# Designing a minibinder against UBC9

How do you grip a surface built largely of proline-rich loops, where nonpolar rings lie beside polar backbone groups? A binder must cover the rings while making up for any hydrogen bonds to water that it displaces. That is the problem at this site on the SUMO-conjugating enzyme UBC9 from Ancylostoma.

Target: MAGIAAGRLAEERKAWRKDHPFGFIAKPVKNPDGTLNLFNWECAIPGKKDTIWEGGLYKIRMLFKDDFPSTPPKCKFEPPLFHPNVYPSGTVCLSLLDENKDWKPSITIKQLLIGIQDLLNNPNPDDPAQAEAYQIFCQNR

Starting binder, 65 residues: QKYDLFSEEYFEEILKKSKTIKDLFIEIIKLGREFMKKHGSNEEIVEELHEFYRELLREFRKRNQ

Co-folded model of the target and the binder:
């Protein structure tokens, strides 16, 4: 399982280096021995134009498990960002990042980062009680 | 007690400005960004913003039944 995850993450890195959306950053961190840690990525999301986020660059860490892409990464804003769908710790609570909801193994790092950018100005407004329950559920992870 | 941004006057102002739940979310996000710019960002500050937000949501729902 770790070999499949590492292989997929190597493909994601190659694809990102070849082509990625303007202003976004996504790169694996380096291990102490100088090799890449493909399971820990330092990313950044630019604020979308014509939103309250415009002009900012929002740092977010992606942490992958050995069973990726069967499970999504944990995505965490560093430093913490206040948003109704983001935990006080900085952890993003989003159905796209939930293996039991909308996560699919075919979803790319590019698609995740764009989806999180969209979340910033489009918090889940549908049911505040359900949104609170969802936030509490994700917080207990 | 700790921060001027949590006054009852400001609480009421946000509720009056917000016609939809999305309006409320946008105003709360604006508050949070300005608050964290002034006071820094850490988990404790973000938790206080979430508690303020939950109280705003509860009152918004009550008024818009």
């Amino acid at each position: 399982m770790a070999g499949i995850a590492a292989g997929r993450l190597a493909e994601e890195r190659k694809a990102w280096r070849k082509d990625h959306p303007f202003g976004f950053i996504a790169k694996p961190v380096k291990n102490p021995d100088g090799t890449l840690n493909l399971f820990n990525w330092e990313c950044a999301i630019p604020g979308k134009k014509d939103t309250i986020w415009e002009g900012g660059l929002y740092k977010i860490r992606m942490l992958f498990k050995d069973d990726f892409p069967s499970t999504p990464p944990k995505c965490k804003f560093e430093p913490p960002l206040f948003h109704p769908n983001v935990y006080p710790s900085g952890t993003v609570c989003l159905s796209l990042l939930d293996e039991n909801k909308d996560w699919k193994p075919s979803i790319t790092i590019k698609q995740l980062l764009i989806g999180i950018q969209d979340l910033l100005n489009n918090p889940n407004p549908d049911d505040p009680a359900q949104a609170e329950a969802y936030q509490i559920f994700c917080q207990n992870r | 007690q700790k921060y001027d941004l949590f006054s009852e006057e400001y609480f009421e102002e946000i509720l009056k400005k917000s016609k939809t739940i999305k309006d409320l979310f946008i105003e709360i996000i604006k508050l949070g960004r300005e608050f964290m710019k002034k006071h820094g960002s850490n988990e404790e500050i973000v938790e206080e913003l979430h508690e303020f937000y939950r109280e705003l949501l509860r009152e918004f729902r009550k008024r818009n039944q």

All structures and changes in binding here are computed predictions, unconfirmed by measurement. Each step makes one or two swaps in the template, the best binder so far.

## The binder's helix 2 and the following loop

Which prediction fits Arg33Val with Ser41Trp: beneficial, detrimental or neutral?

Result: Detrimental. In the template, Arg33 lies against target Trp53 and hydrogen-bonds to Tyr58, while binder Ser41 bonds to the target's Pro80 backbone. The variant cannot be placed reliably. Lost bonds or added bulk could be responsible.

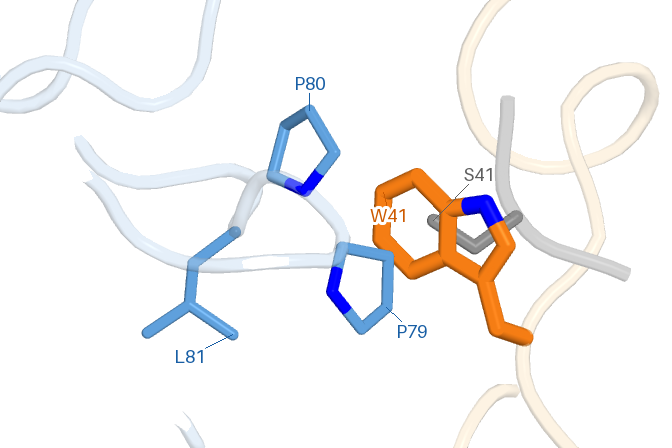
Ser41Trp near target Pro79, Pro80 and Leu81, with the old side chain gray, the new one orange and target residues blue. Each close-up shows one of several predicted models, with close polar atoms joined by dashes; the text counts only contacts that most of the models share.

If you try Ile29Asn with Asn42Arg, what do you anticipate for binding?

Result: A predicted decline, with no dependable pose. Ile29 nestles against target Ile52, Trp53 and Pro84, whereas binder Asn42 only grazes target Pro80. A polar amide in that nonpolar patch seems the likelier cause.

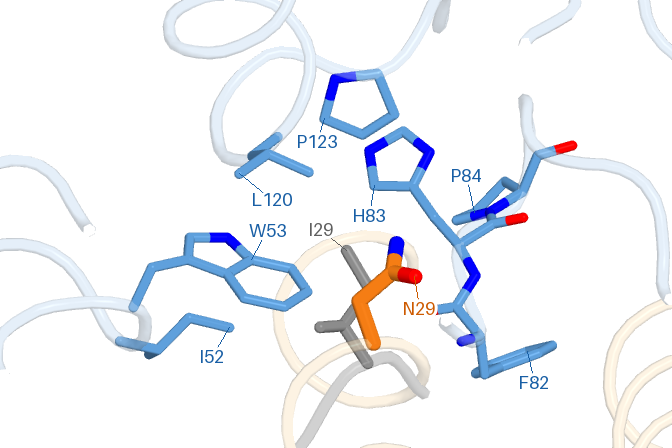
Ile29Asn, laid onto the earlier design's pose, near target Ile52, Trp53 and Pro84.

Is complex formation favoured or disfavoured by Met36Gln?

Result: Favoured in the prediction, and this becomes the template. Methionine rests against target Phe82; glutamine hydrogen-bonds to the backbone of target Pro80 and Phe82. With similar reach, its amide can both donate and accept, which plausibly suits this exposed loop edge.

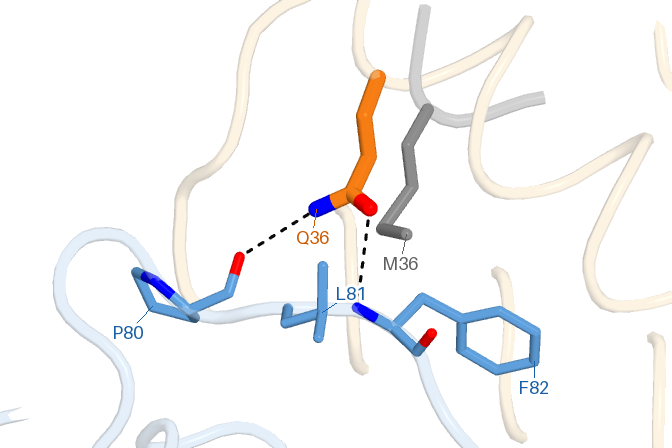
Met36Gln beside target Pro80, Leu81 and Phe82.

## Around the target's Phe82 and Pro88

Does Val46Leu with Leu49Ile reduce predicted affinity?

Result: No, it stays about the same, and the template stands. Binder position 46 still meets target Pro80, Phe82 and Pro88, and position 49 still meets Phe82. These nonpolar contacts apparently tolerate modest reshaping.

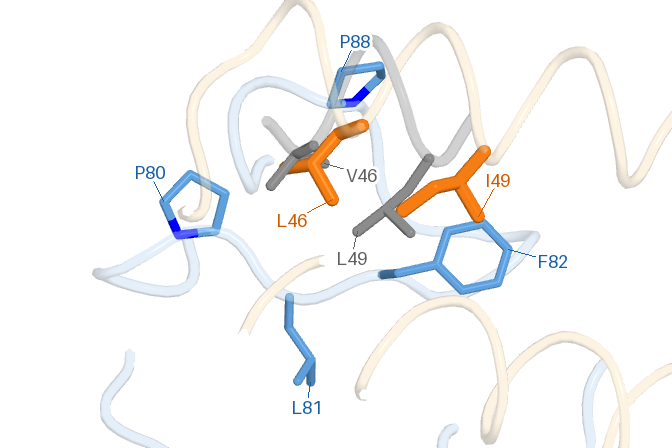
Val46Leu and Leu49Ile near target Pro80, Phe82 and Pro88.

Would you call Gln36Arg with Glu43Asn beneficial, detrimental or neutral?

Result: Detrimental, as modelled. Arg36 keeps the backbone bond to target Pro80 but loses the one to Phe82, perhaps because its side chain cannot accept a hydrogen bond. Binder Glu43 lies against target Pro88 and Ser89, which the shorter asparagine hardly reaches. Either loss could matter.

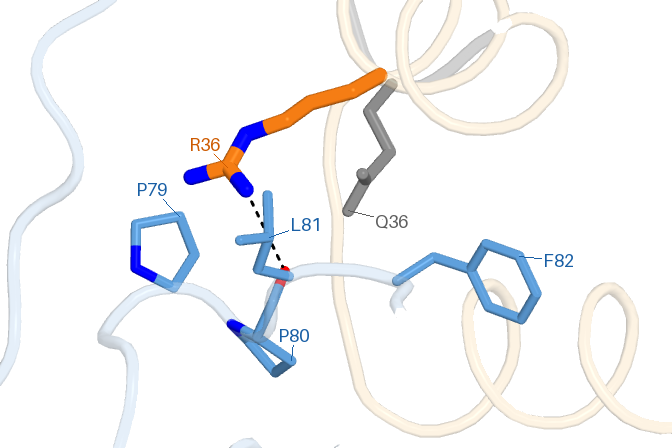
Gln36Arg beside target Pro80 and Phe82.

What do you expect from Glu47Val with Glu55Leu?

Result: A predicted improvement, and both swaps carry forward. Val47 keeps the contact with target Pro88 and adds Ile136 and Phe137, a nonpolar patch that should suit valine better than a carboxylate. Binder Glu48 and Glu51 also reach target Phe137, while binder His50 trades target Pro88 for Ala133. Position 55 makes no lasting contact either way.

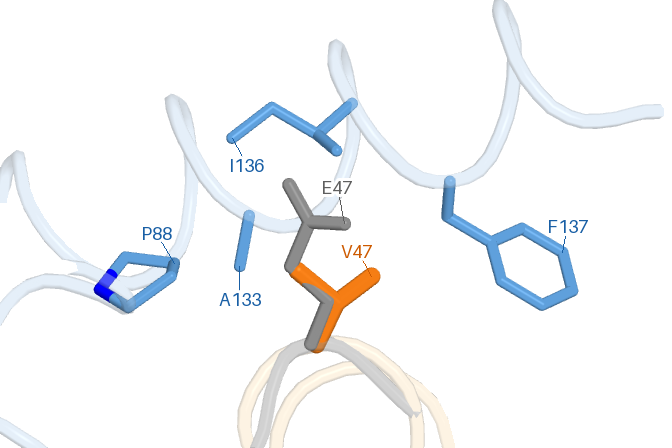
Glu47Val, with the old binder laid onto the new pose, near target Pro88, Ile136 and Phe137.

## The binder's helix 2 and outlying positions

Do Ile28Ala and Asn42Ser together favour or disfavour the complex?

Result: They are predicted to favour it, and both join the template. Ile28 leans on target Phe82, which alanine only brushes, and position 42 loses its faint touch on target Pro80. Binder Ile29 shifts from target Pro84 to Phe82, binder Phe25 trades target Pro125 for His83 and Asn121, and binder Ser41 loses its backbone bond. Smaller side chains may let the helix resettle.

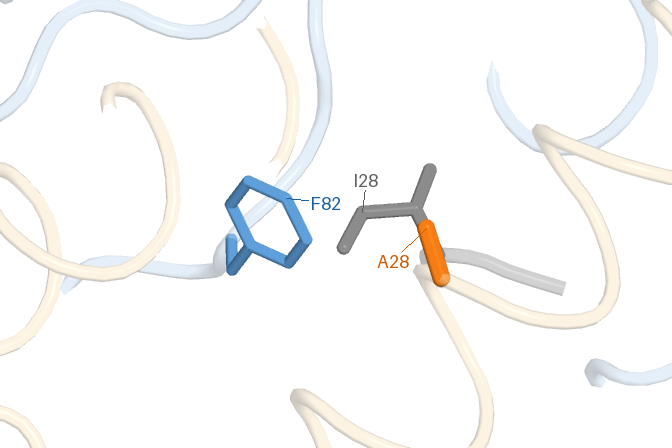
Ile28Ala beside target Phe82.

Does Arg33Glu lower the computed affinity?

Result: No, it is essentially unchanged, and the template keeps arginine. Arg33 hydrogen-bonds to target Tyr58 and the Ile52 backbone, while glutamate holds no steady contact. Those bonds seem dispensable, which shifts suspicion in the first step toward Ser41Trp, although valine at 33 remains untested alone.

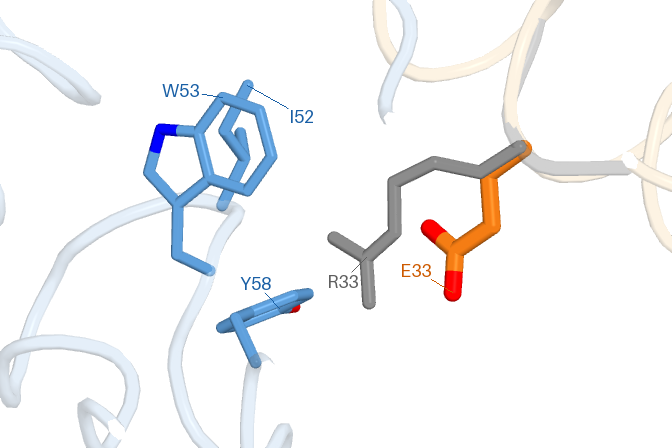
Arg33Glu near target Ile52, Trp53 and Tyr58.

How would you label Ile26Met with Val47Glu?

Result: Detrimental to predicted binding. Met26 adds target Asn121 and Pro123 to its Ile52 contact, and neighbouring contacts rearrange. Binder Glu47 keeps target Pro88 but loses Ile136 and Phe137. Uncovering that patch is a plausible cost, though methionine may contribute.

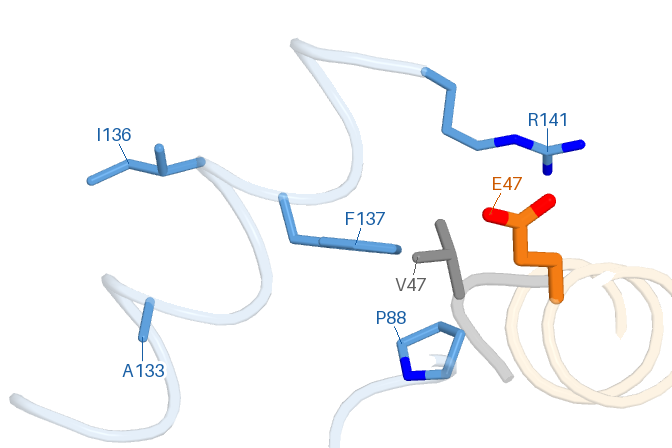
Val47Glu near target Pro88, Ile136 and Phe137.

What do you anticipate if Ile26Met comes with Lys62Arg?

Result: A predicted decline. Met26 keeps target Ile52 and gains Asn121, which binder Phe25 loses. Position 62 has no stable contact before or after. Methionine appears in both setbacks and may fit less well than branched isoleucine, but neither step isolates it.

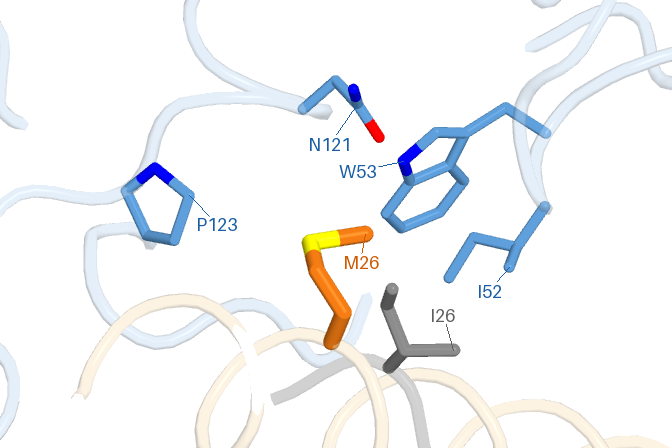
Ile26Met near target Ile52, Asn121 and Pro123.

Is the complex favoured or disfavoured by Tyr3Phe with Glu51Ser?

Result: Disfavoured, by computation. Position 3 stays out of the interface, and serine, like glutamate, touches target Phe137. Binder Ile26 loses target Ile52, but the contacts offer no clear explanation.

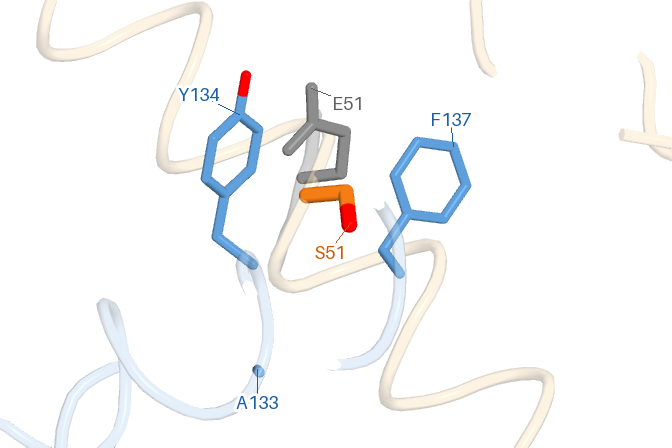
Glu51Ser near target Ala133, Tyr134 and Phe137.

Does Ile29Asp reduce predicted affinity?

Result: Yes, sharply. Ile29 sits among target Ile52, Trp53 and Phe82; with aspartate, no trustworthy pose emerges. Burying a charge there should be costly. Together with the earlier asparagine, this suggests that the position needs a nonpolar side chain.

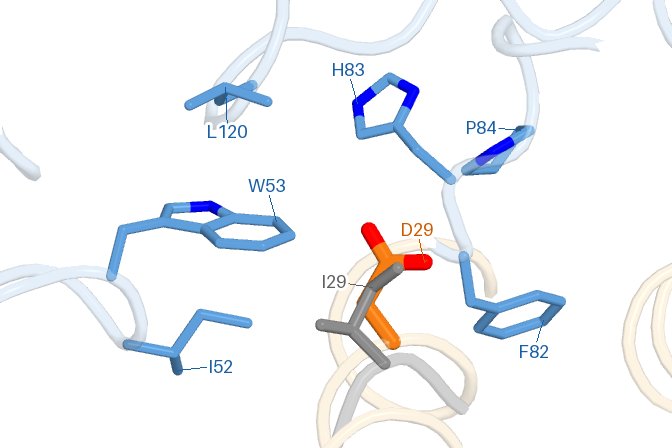
Ile29Asp near target Ile52, Trp53 and Phe82.

Is Phe25Ala with Asn64His beneficial, detrimental or neutral?

Result: Beneficial in the model, and both enter the template. Phe25 touches target His83, Pro84, Asn121 and Pro123; alanine keeps only Pro123. However, binder Lys22 gains a hydrogen bond to target Asn122, binder Ile26 reaches target Asn121, and binder Ile29 moves from target Phe82 to His83. Removing the ring may let its neighbours settle, though a contribution from position 64, which has no steady contact, cannot be excluded.

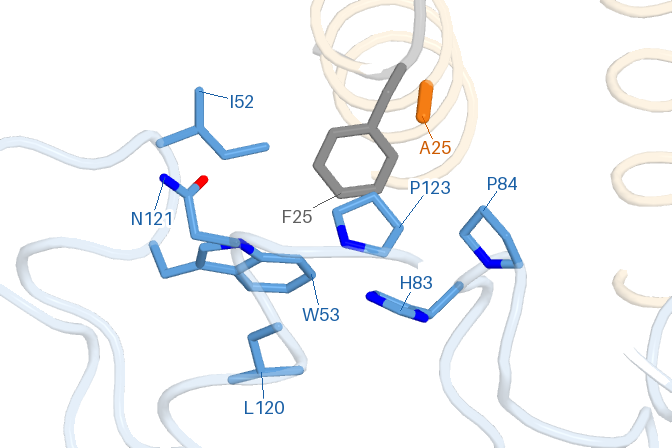
Phe25Ala near target His83, Pro84, Asn121 and Pro123.

## The middle of the binder's helix 3

What happens to binding with Gln1Glu and His50Asn?

Result: A large predicted decline. His50 fits against target Phe82, Pro84 and Ala133 and hydrogen-bonds to the His83 and Val86 backbone. Asparagine keeps only Phe82 and bonds to target Gln130 instead. Binder Lys22, Val47 and Glu48 also lose contacts. Since position 1 stays out of the interface, the shorter reach at 50 is the likely cause.

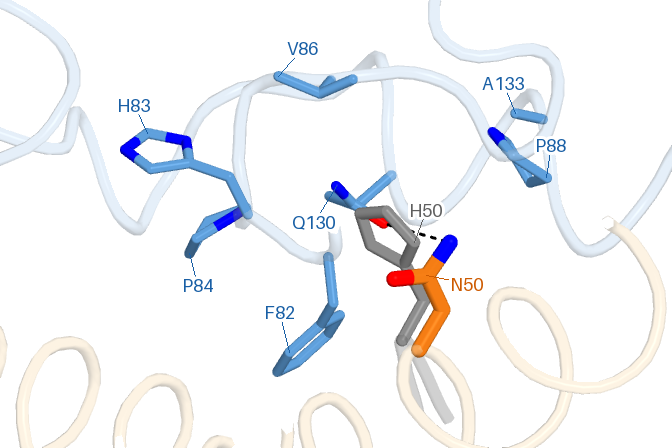
His50Asn near target Phe82, His83, Val86 and Gln130.

Do Val47Phe and His50Lys favour or disfavour complex formation?

Result: They strongly disfavour it in the prediction. Phe47 keeps target Pro88 but loses Ile136 and Phe137. Binder Lys50 bonds to the backbone of target His83, Pro84 and Val86, yet its packing shifts from Pro84 and Ala133 to Pro88. Backbone bonds alone seem insufficient; shape at either position may matter.

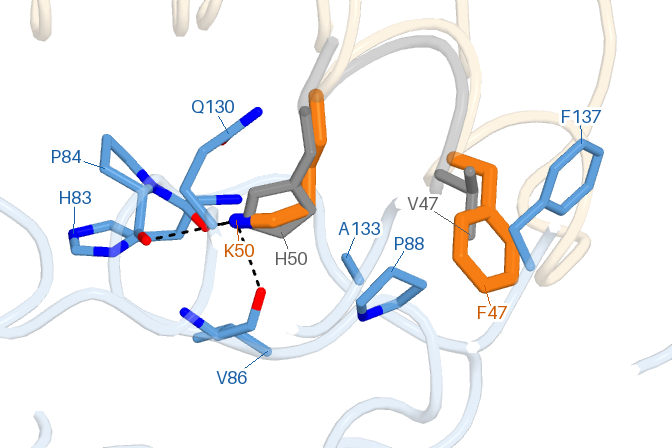
His50Lys and Val47Phe near target His83, Val86, Pro88 and Phe137.

Does Val47Glu alone reduce the modelled affinity?

Result: Yes, so valine stays. Glutamate again keeps target Pro88 and loses Ile136 and Phe137, while binder Glu48 also leaves target Phe137. This isolates position 47 and supports valine's part in the earlier gain.

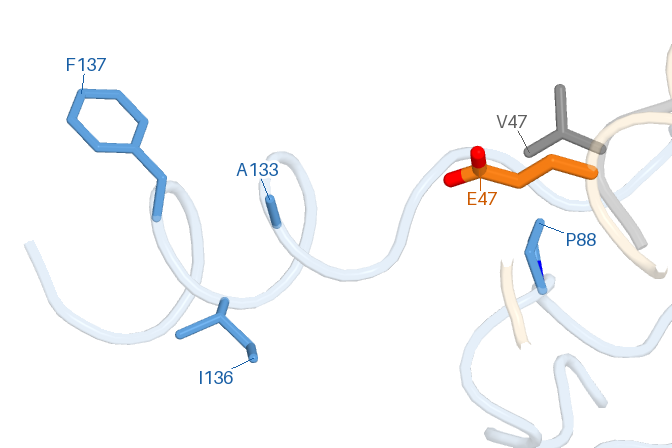
Val47Glu beside target Pro88, Ala133, Ile136 and Phe137.

## The whole interface

The best design carries Phe25Ala, Ile28Ala, Met36Gln, Asn42Ser, Glu47Val, Glu55Leu and Asn64His. It is predicted to bind far better than the start, with a confidently modelled interface.

Final binder: QKYDLFSEEYFEEILKKSKTIKDLAIEAIKLGREFQKKHGSSEEIVVELHEFYRLLLREFRKRHQ

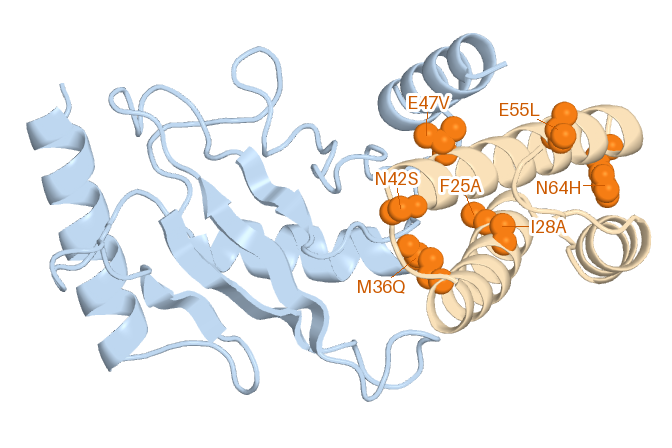
The final complex, with the target pale blue, the binder pale orange and side chains that differ from the start as orange spheres.

What, then, does this target want? The predictions favour branched nonpolar side chains at two binder positions: Ile29 against target Ile52 and Trp53, and Val47 against target Pro88, Ile136 and Phe137. They also favour binder Gln36 and His50, which hydrogen-bond to the target's loop backbone while packing against its rings. Alanine appears to suit binder positions 25 and 28, though each arrives with another swap.

They argue against carboxylates at binder positions 29 and 47. On the weaker evidence of paired swaps, they also discourage replacing His50, or placing methionine at 26, asparagine at 29, arginine at 36, tryptophan at 41 or phenylalanine at 47.